User: The target is an archaeal protein containing a TrmB transcription regulator C-terminal domain. What site does this 63-residue minibinder face?

Target sequence: MVELFPTICGKNLNKQKKSIPDDYTDKNLVVITAFQRWHQELVDNMISNLEQLNVNDTHYIIEVPVVSQLSLLRRMRLDAIMRVGIRDYTIRERTVTVYTDKEEFKQKLGIKNEEEIHWFIVNTPTKSILARGSGVMSIDEITQFIS

Starting binder: LSELFNSLSKEDQDYFYEVAAKVKAGTATEEEEDDFEDRFTAGMSDEEFVELLDEGEEWVKNQ

Predicted structure:
Amino acid sequence: MVELFPTICGKNLNKQKKSIPDDYTDKNLVVITAFQRWHQELVDNMISNLEQLNVNDTHYIIEVPVVSQLSLLRRMRLDAIMRVGIRDYTIRERTVTVYTDKEEFKQKLGIKNEEEIHWFIVNTPTKSILARGSGVMSIDEITQFIS
Amino acid sequence: LSELFNSLSKEDQDYFYEVAAKVKAGTATEEEEDDFEDRFTAGMSDEEFVELLDEGEEWVKNQ
């Protein structure tokens, strides 16, 4: 039985609405979900590893901060604060924030905890999950995947 | 008092309060929320927008 990636909707830091994976069509997709502020270093390390091996040439890579539902003004405020801290258009484009019930989000994706980052490699034409895991993919793990 | 809010046009001030009231009532649509963000962020920095939103949250809390 093939595991499918559910449709997840958010807005990137350039204020563009995104439907994951439907809006990512030309290449397969790496989705990196984060649940804690301190996860940003882990996400950055994973993206650095992926880029070192040129995975960004064959895959879209997105970061998905998962945040509890907030009132409109609080959501807009948090989005604006993140834009203050992230000025680079490309980093803003790949950062897709999802405001949701975190328990429902974890259940949809089979995520066991919020203590780790969780990543998914998605075949975008079929929405099938090709690989998944938690924590930072090492250079060795990425090398095995792309070989 | 707030130099940022007072610098807005009357039209923008009225719009700000209209949307803030809808937010408090729970009646703002997603399109209205997006239009609000787009309208104010087009003419101010993100730092200024945070300041504006802090004033809006205080207004809603006090209504």

Advisor: It faces a helical stretch where the target's hydrophobic L72, L73, M76, A80, I81 and V84 lie among arginines, beside strands bearing K11, K15 and K17. All structures and outcomes here are computed, with each effect drawn from comparing predicted interfaces rather than from measurement.

User: How would mutating the binder from D to W at position 34 and L to W at position 53 change the interaction?

Advisor: It would weaken it greatly, by prediction. Binder D34, in helix 3, forms salt bridges with target K11 and K17, while L53, in helix 4, rests against target M76 and R77. The variant cannot be placed reliably, so lost charge pairing and crowding are only possible causes. The starting design remains the running best.

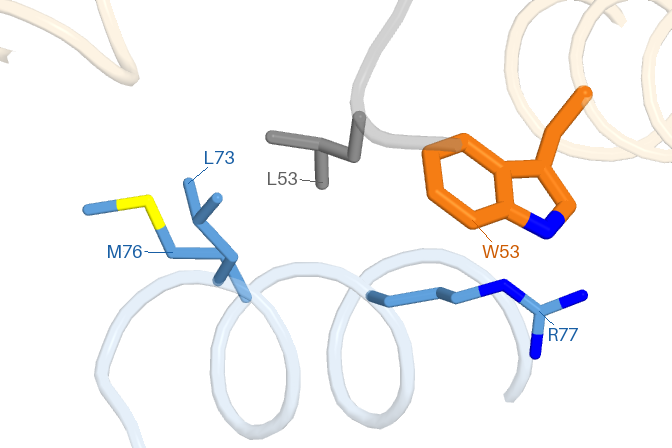
L to W at position 53 is overlaid on the earlier pose near target L73, M76 and R77, with the old side chain gray, the new one orange and target residues blue. Here and below, any dashes link polar atoms that lie close in one sampled model; some don't hold up in repeat predictions, and the text doesn't count them.

User: How's binding affected by D to W at position 54?

Advisor: Negatively, in the prediction. On helix 4, tryptophan still touches target R77 but cannot form aspartate's salt bridge, and binder E57 loses its bridge to target R74. New packing against target L73 and R74 apparently fails to compensate, and the mutation is dropped.

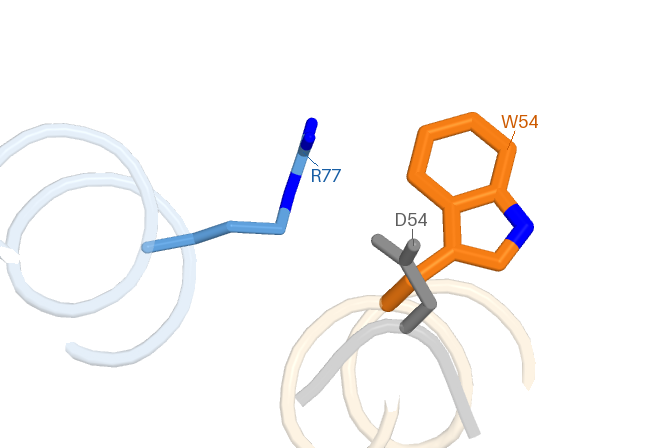
D to W at position 54 is shown beside target R77.

User: Does binding rise after E to Y at position 30 and D to L at position 38?

Advisor: No, predicted binding falls sharply. In binder helix 3, E30 pairs with target K17, and D38 grazes target K15. Removing two acids near these lysines may hurt, but the variant has no dependable pose to show it. Neither mutation is kept.

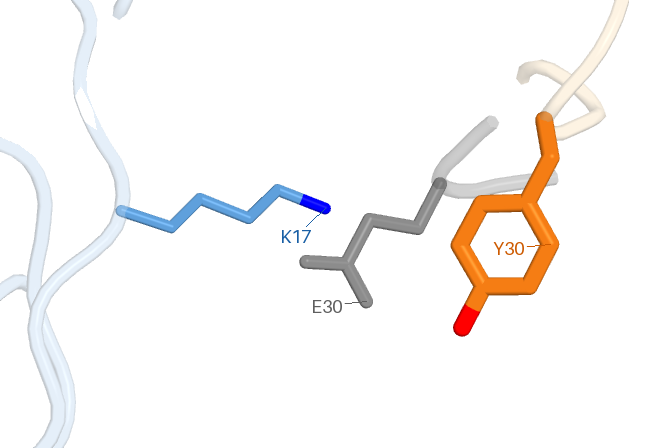
E to Y at position 30 is overlaid on the earlier pose near target K17.

User: True or false: D to E at position 46 with D to W at position 54 would cost some binding.

Advisor: True, much of the predicted binding is lost, so both are discarded. On helix 4, E46 keeps the bridge to target R83 but loses the one to R92, and W54 again only packs against target R77. The drop exceeds that from W54 alone, suggesting the longer acid fits poorly at 46.

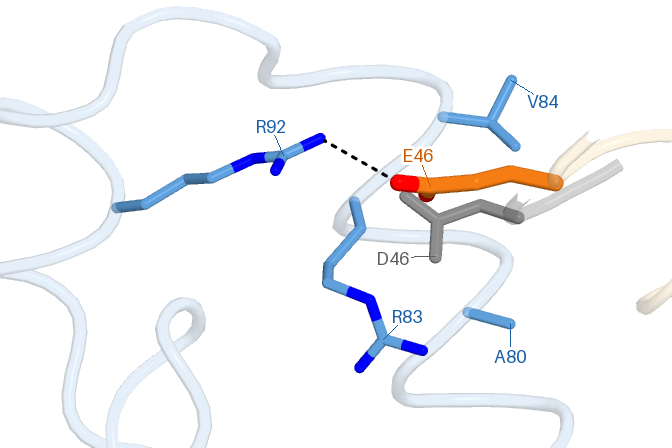
D to E at position 46 is shown with target A80, R83, V84 and R92.

User: Explain briefly how E to K at position 33 and F to D at position 49 change binding.

Advisor: They severely erode predicted binding and are dropped. Binder E33, in helix 3, touches target L72 and pairs with R75, while binder F49, in helix 4, covers target M76. No reliable complex emerges. Plausibly, lysine repels the arginine or aspartate suits the methionine poorly.

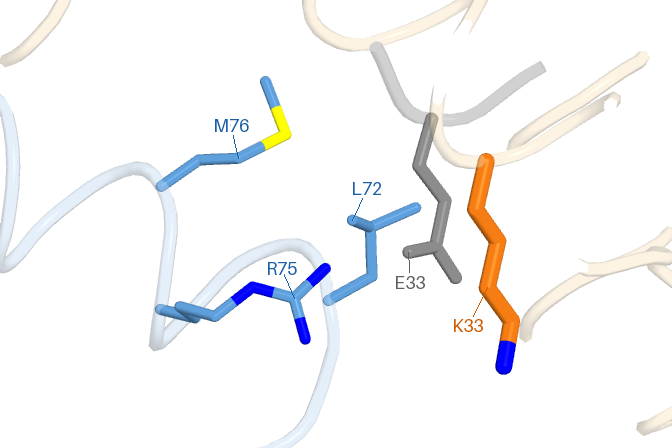
E to K at position 33 is shown with target L72, R75 and M76.

User: How would V to I at position 50 change the interaction?

Advisor: It would strengthen it, by prediction. This helix 4 residue keeps its contacts with target R77 and A80 and now reaches I81 too, so the extra methyl group probably fills spare hydrophobic space. The I50 design becomes the running best.

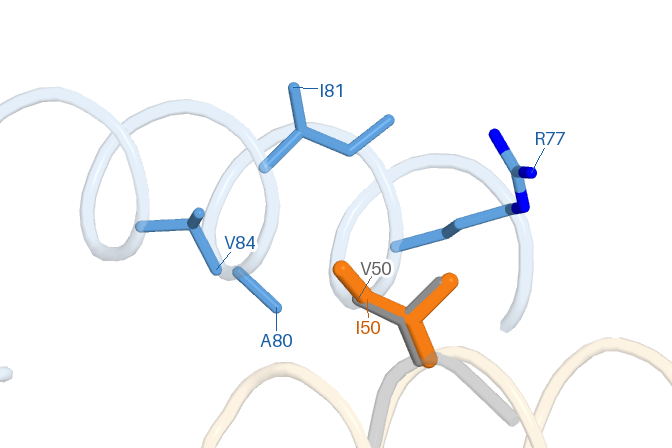
V to I at position 50 is shown with target R77, A80, I81 and V84.

User: How's binding affected by E to M at position 37 and L to D at position 53?

Advisor: Very negatively, in the prediction. Binder E37, in helix 3, bridges target K11 and R83 and lies against K15 and M76, although the target's acidic D79 is close. The variant has no trustworthy placement. Losing those bridges or putting a charge beside target M76 could each be responsible, and neither mutation stays.

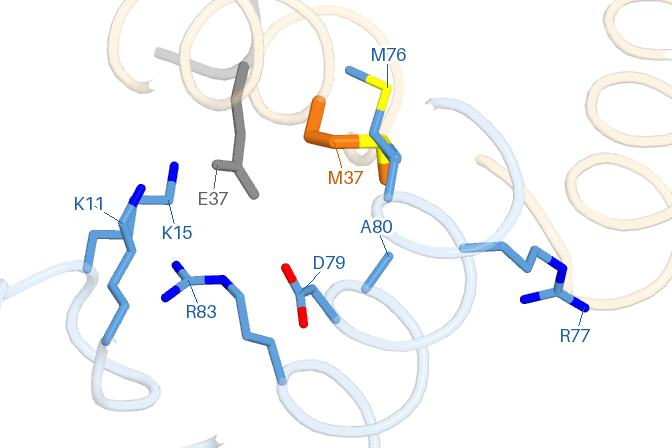
E to M at position 37 is shown with target residues including K11, M76, D79 and R83.

User: Does binding rise after D to E at position 38 and E to Q at position 47?

Advisor: No, predicted binding falls steeply, and the pair is dropped. E38 makes no steady contact. On helix 4, Q47 gives up a salt bridge to target R87 and most of the packing on V84, while binder F36 gains target L73. These modest shifts hardly explain so large a fall.

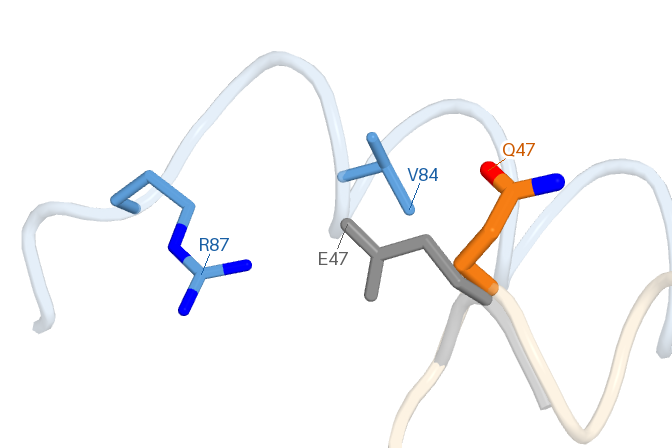
E to Q at position 47 is shown with target V84 and R87.

User: True or false: E to M at position 33 with E to Q at position 47 would cost some binding.

Advisor: False; it gains predicted binding, and both mutations join I50 in the running best. M33 loses the bridge to target R75 but stays against L72, and Q47 only brushes target V84. Binder E30 leaves target K17 for L72, which binder V23 releases, and binder L53 and E57 gain target L73. Methionine may suit this leucine patch, though this round alone cannot assign credit.

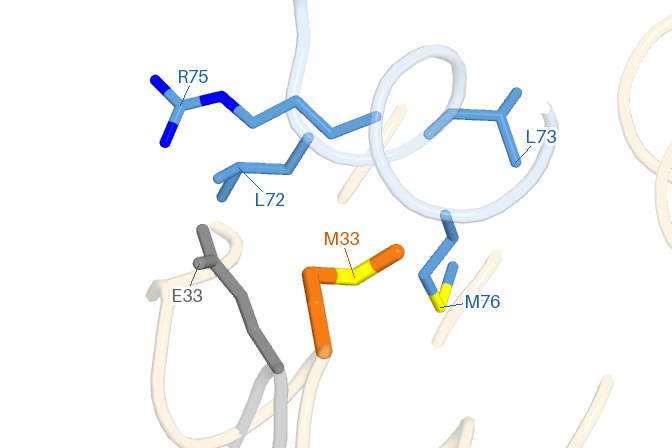
E to M at position 33 is shown with target L72, L73, R75 and M76.

User: Explain briefly how T to I at position 41 changes binding.

Advisor: It badly erodes predicted binding, so threonine stays. Binder T41, in helix 3, hydrogen-bonds to target K15. Isoleucine has no hydroxyl, which suggests this polar contact matters, although the variant's placement is too uncertain to confirm it.

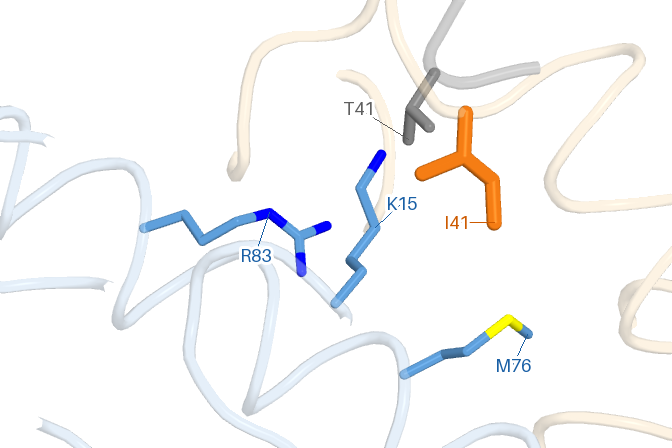
T to I at position 41 is overlaid on the earlier pose near target K15, M76 and R83.

User: How would D to N at position 46 and L to I at position 53 change the interaction?

Advisor: It likely wouldn't change it, by prediction, so the running best stands. N46 trades salt bridges with target R83 and R92 for a hydrogen bond to R83, keeping its packing there. I53 retains target L73, M76 and R77. Size and polarity may matter more than charge at 46.

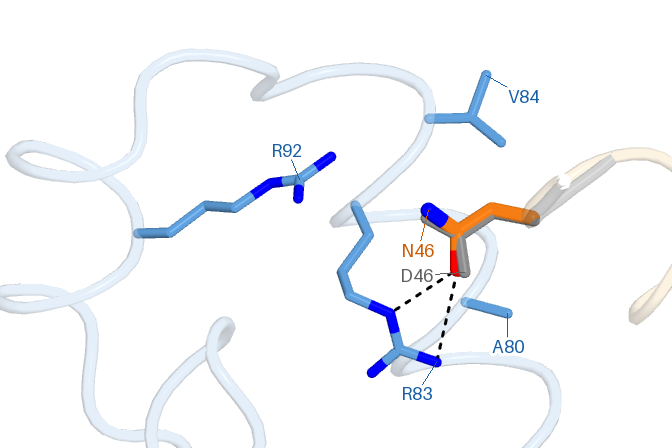
D to N at position 46 is shown with target A80, R83, V84 and R92.

User: How's binding affected by F to Q at position 49 and L to I at position 53?

Advisor: Very negatively, in the prediction, and neither is kept. Q49 loses phenylalanine's packing on target M76 and merely skims K15 and A80. Despite some new packing elsewhere, binder E37 also loses target K15 and R83. Since I53 keeps its contacts and is tolerated alongside N46, the missing ring is the likelier cause.

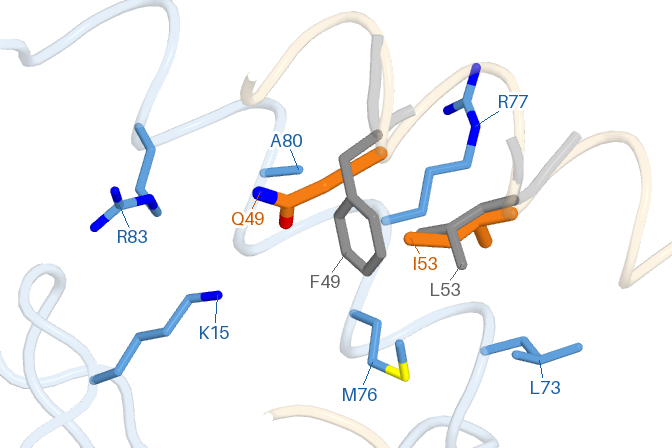
L to I at position 53 and F to Q at position 49 are shown with target K15, L73, M76, R77, A80 and R83.

User: Does binding rise after D to H at position 54?

Advisor: No, predicted binding falls, so D54 stays. Like tryptophan, histidine touches target R77 without a salt bridge, suggesting the negative charge matters. Other contacts shift too: binder E30 regains target K17, but binder D34 and E37 lose bridges to target K17 and K11, respectively.

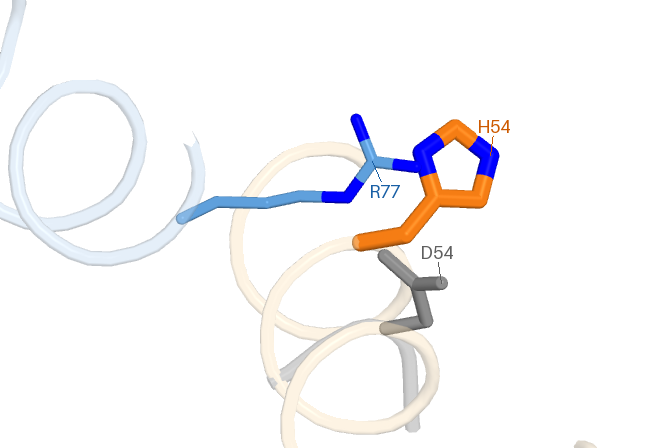
D to H at position 54 is shown beside target R77.

User: True or false: D to L at position 34 with I to L at position 50 would cost some binding.

Advisor: True, the predicted loss is large, and both are dropped. L34 touches target K11 but forfeits the bridges to K11 and K17. L50 keeps isoleucine's partners, while binder L53 loses target L73 and binder E57 its bridge to target R74. The missing acid is a plausible cause, though altered branching at 50 may contribute.

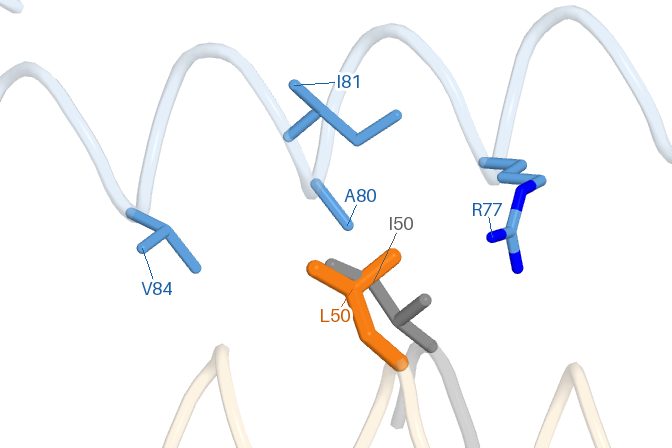
I to L at position 50 is shown with target R77, A80, I81 and V84.

User: Explain briefly how M to G at position 33 and E to L at position 37 change binding.

Advisor: They erode predicted binding and are not kept. Glycine gives up the packing on target L72 and may loosen the helix. L37 still meets target K15 and M76 but cannot bridge K11 and R83. A new bridge from binder E30 to target R75 apparently doesn't offset these losses.

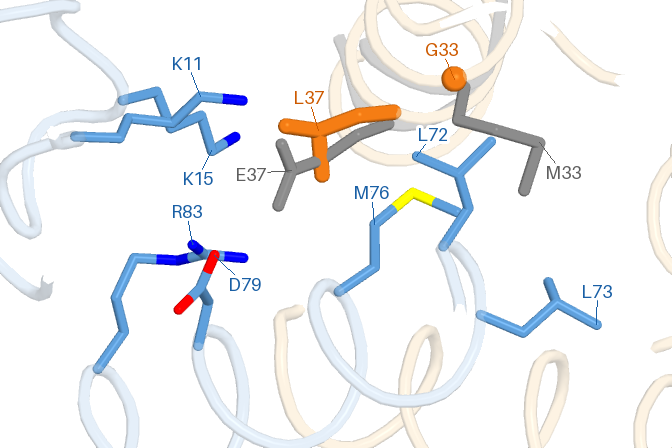
E to L at position 37 and M to G at position 33 are shown with target residues including K11, K15, L72, M76 and R83.

User: How would D to E at position 38 change the interaction on its own?

Advisor: It likely wouldn't change it, by prediction, so D38 stays. The longer acid forms a salt bridge with target K15, to no evident benefit. This variant differs from the poorly faring E38 and Q47 design only in having M33, which supports methionine's value there.

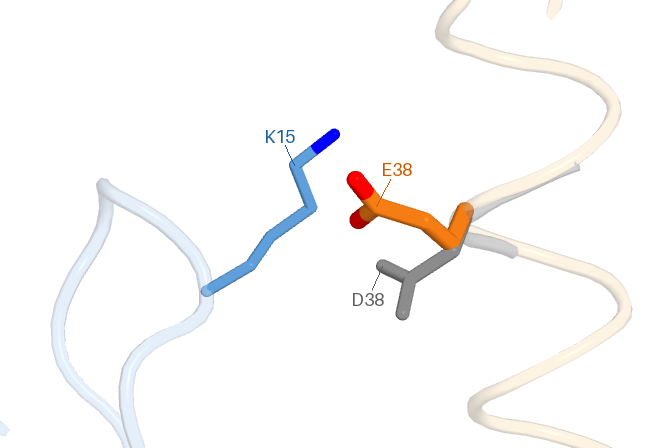
D to E at position 38 is shown beside target K15.

User: How's binding affected by F to Y at position 36 and L to V at position 53?

Advisor: Positively, in the prediction, and both enter the running best. Y36, in helix 3, stays on target M76, while V53 keeps target M76 and R77 but releases L73. Binder V23 now meets target L73 as binder E57 leaves it, binder E30 swaps target L72 for a bridge to R75, and binder D54 adds packing on target R77. The helices may settle better, but neither mutation can be credited alone.

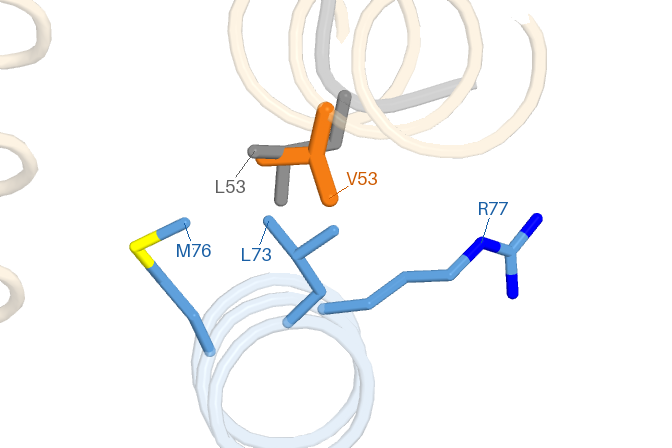
L to V at position 53 is shown with target L73, M76 and R77.

User: Which design is best overall?

Advisor: That last one, with far better predicted binding than the start and a confidently modelled interface. It carries M33, Y36, Q47, I50 and V53.

Final binder: LSELFNSLSKEDQDYFYEVAAKVKAGTATEEEMDDYEDRFTAGMSDQEFIELVDEGEEWVKNQ

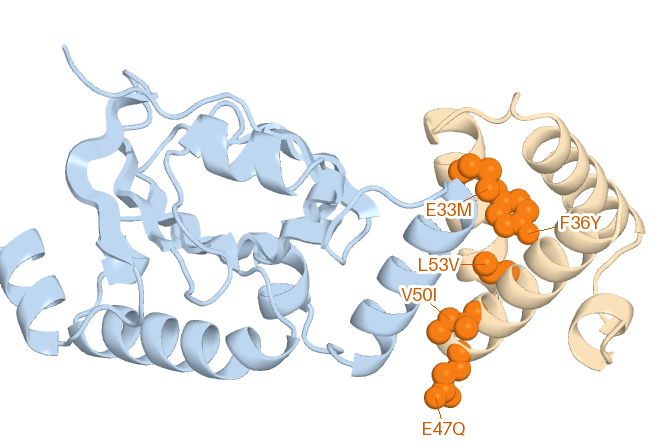
The final complex shows the target in pale blue and the binder in pale orange, with side chains that differ from the start as orange spheres.

User: What does this target want from a binder?

Advisor: The predictions favor a hydrophobic center on binder helices 3 and 4: methionine at 33 against target L72 and M76, aromatic rings at 36 and 49 on target M76, isoleucine at 50 reaching target I81, and a compact aliphatic residue at 53.

Around it, they favor acids at 34, 37 and 54, facing target K11, K17, R83 and R77, threonine at 41 for target K15, and a short polar residue at 46 beside target R83. Not every salt bridge helps: those from binder 33 and 47 can be given up together, and one from 38 adds little.

They disfavor hydrophobic replacements at 34, 37 and 41, rings at 54, polar residues at 49, and bulk or charge at 53, though only the warnings for 41 and 54 rest on single mutations.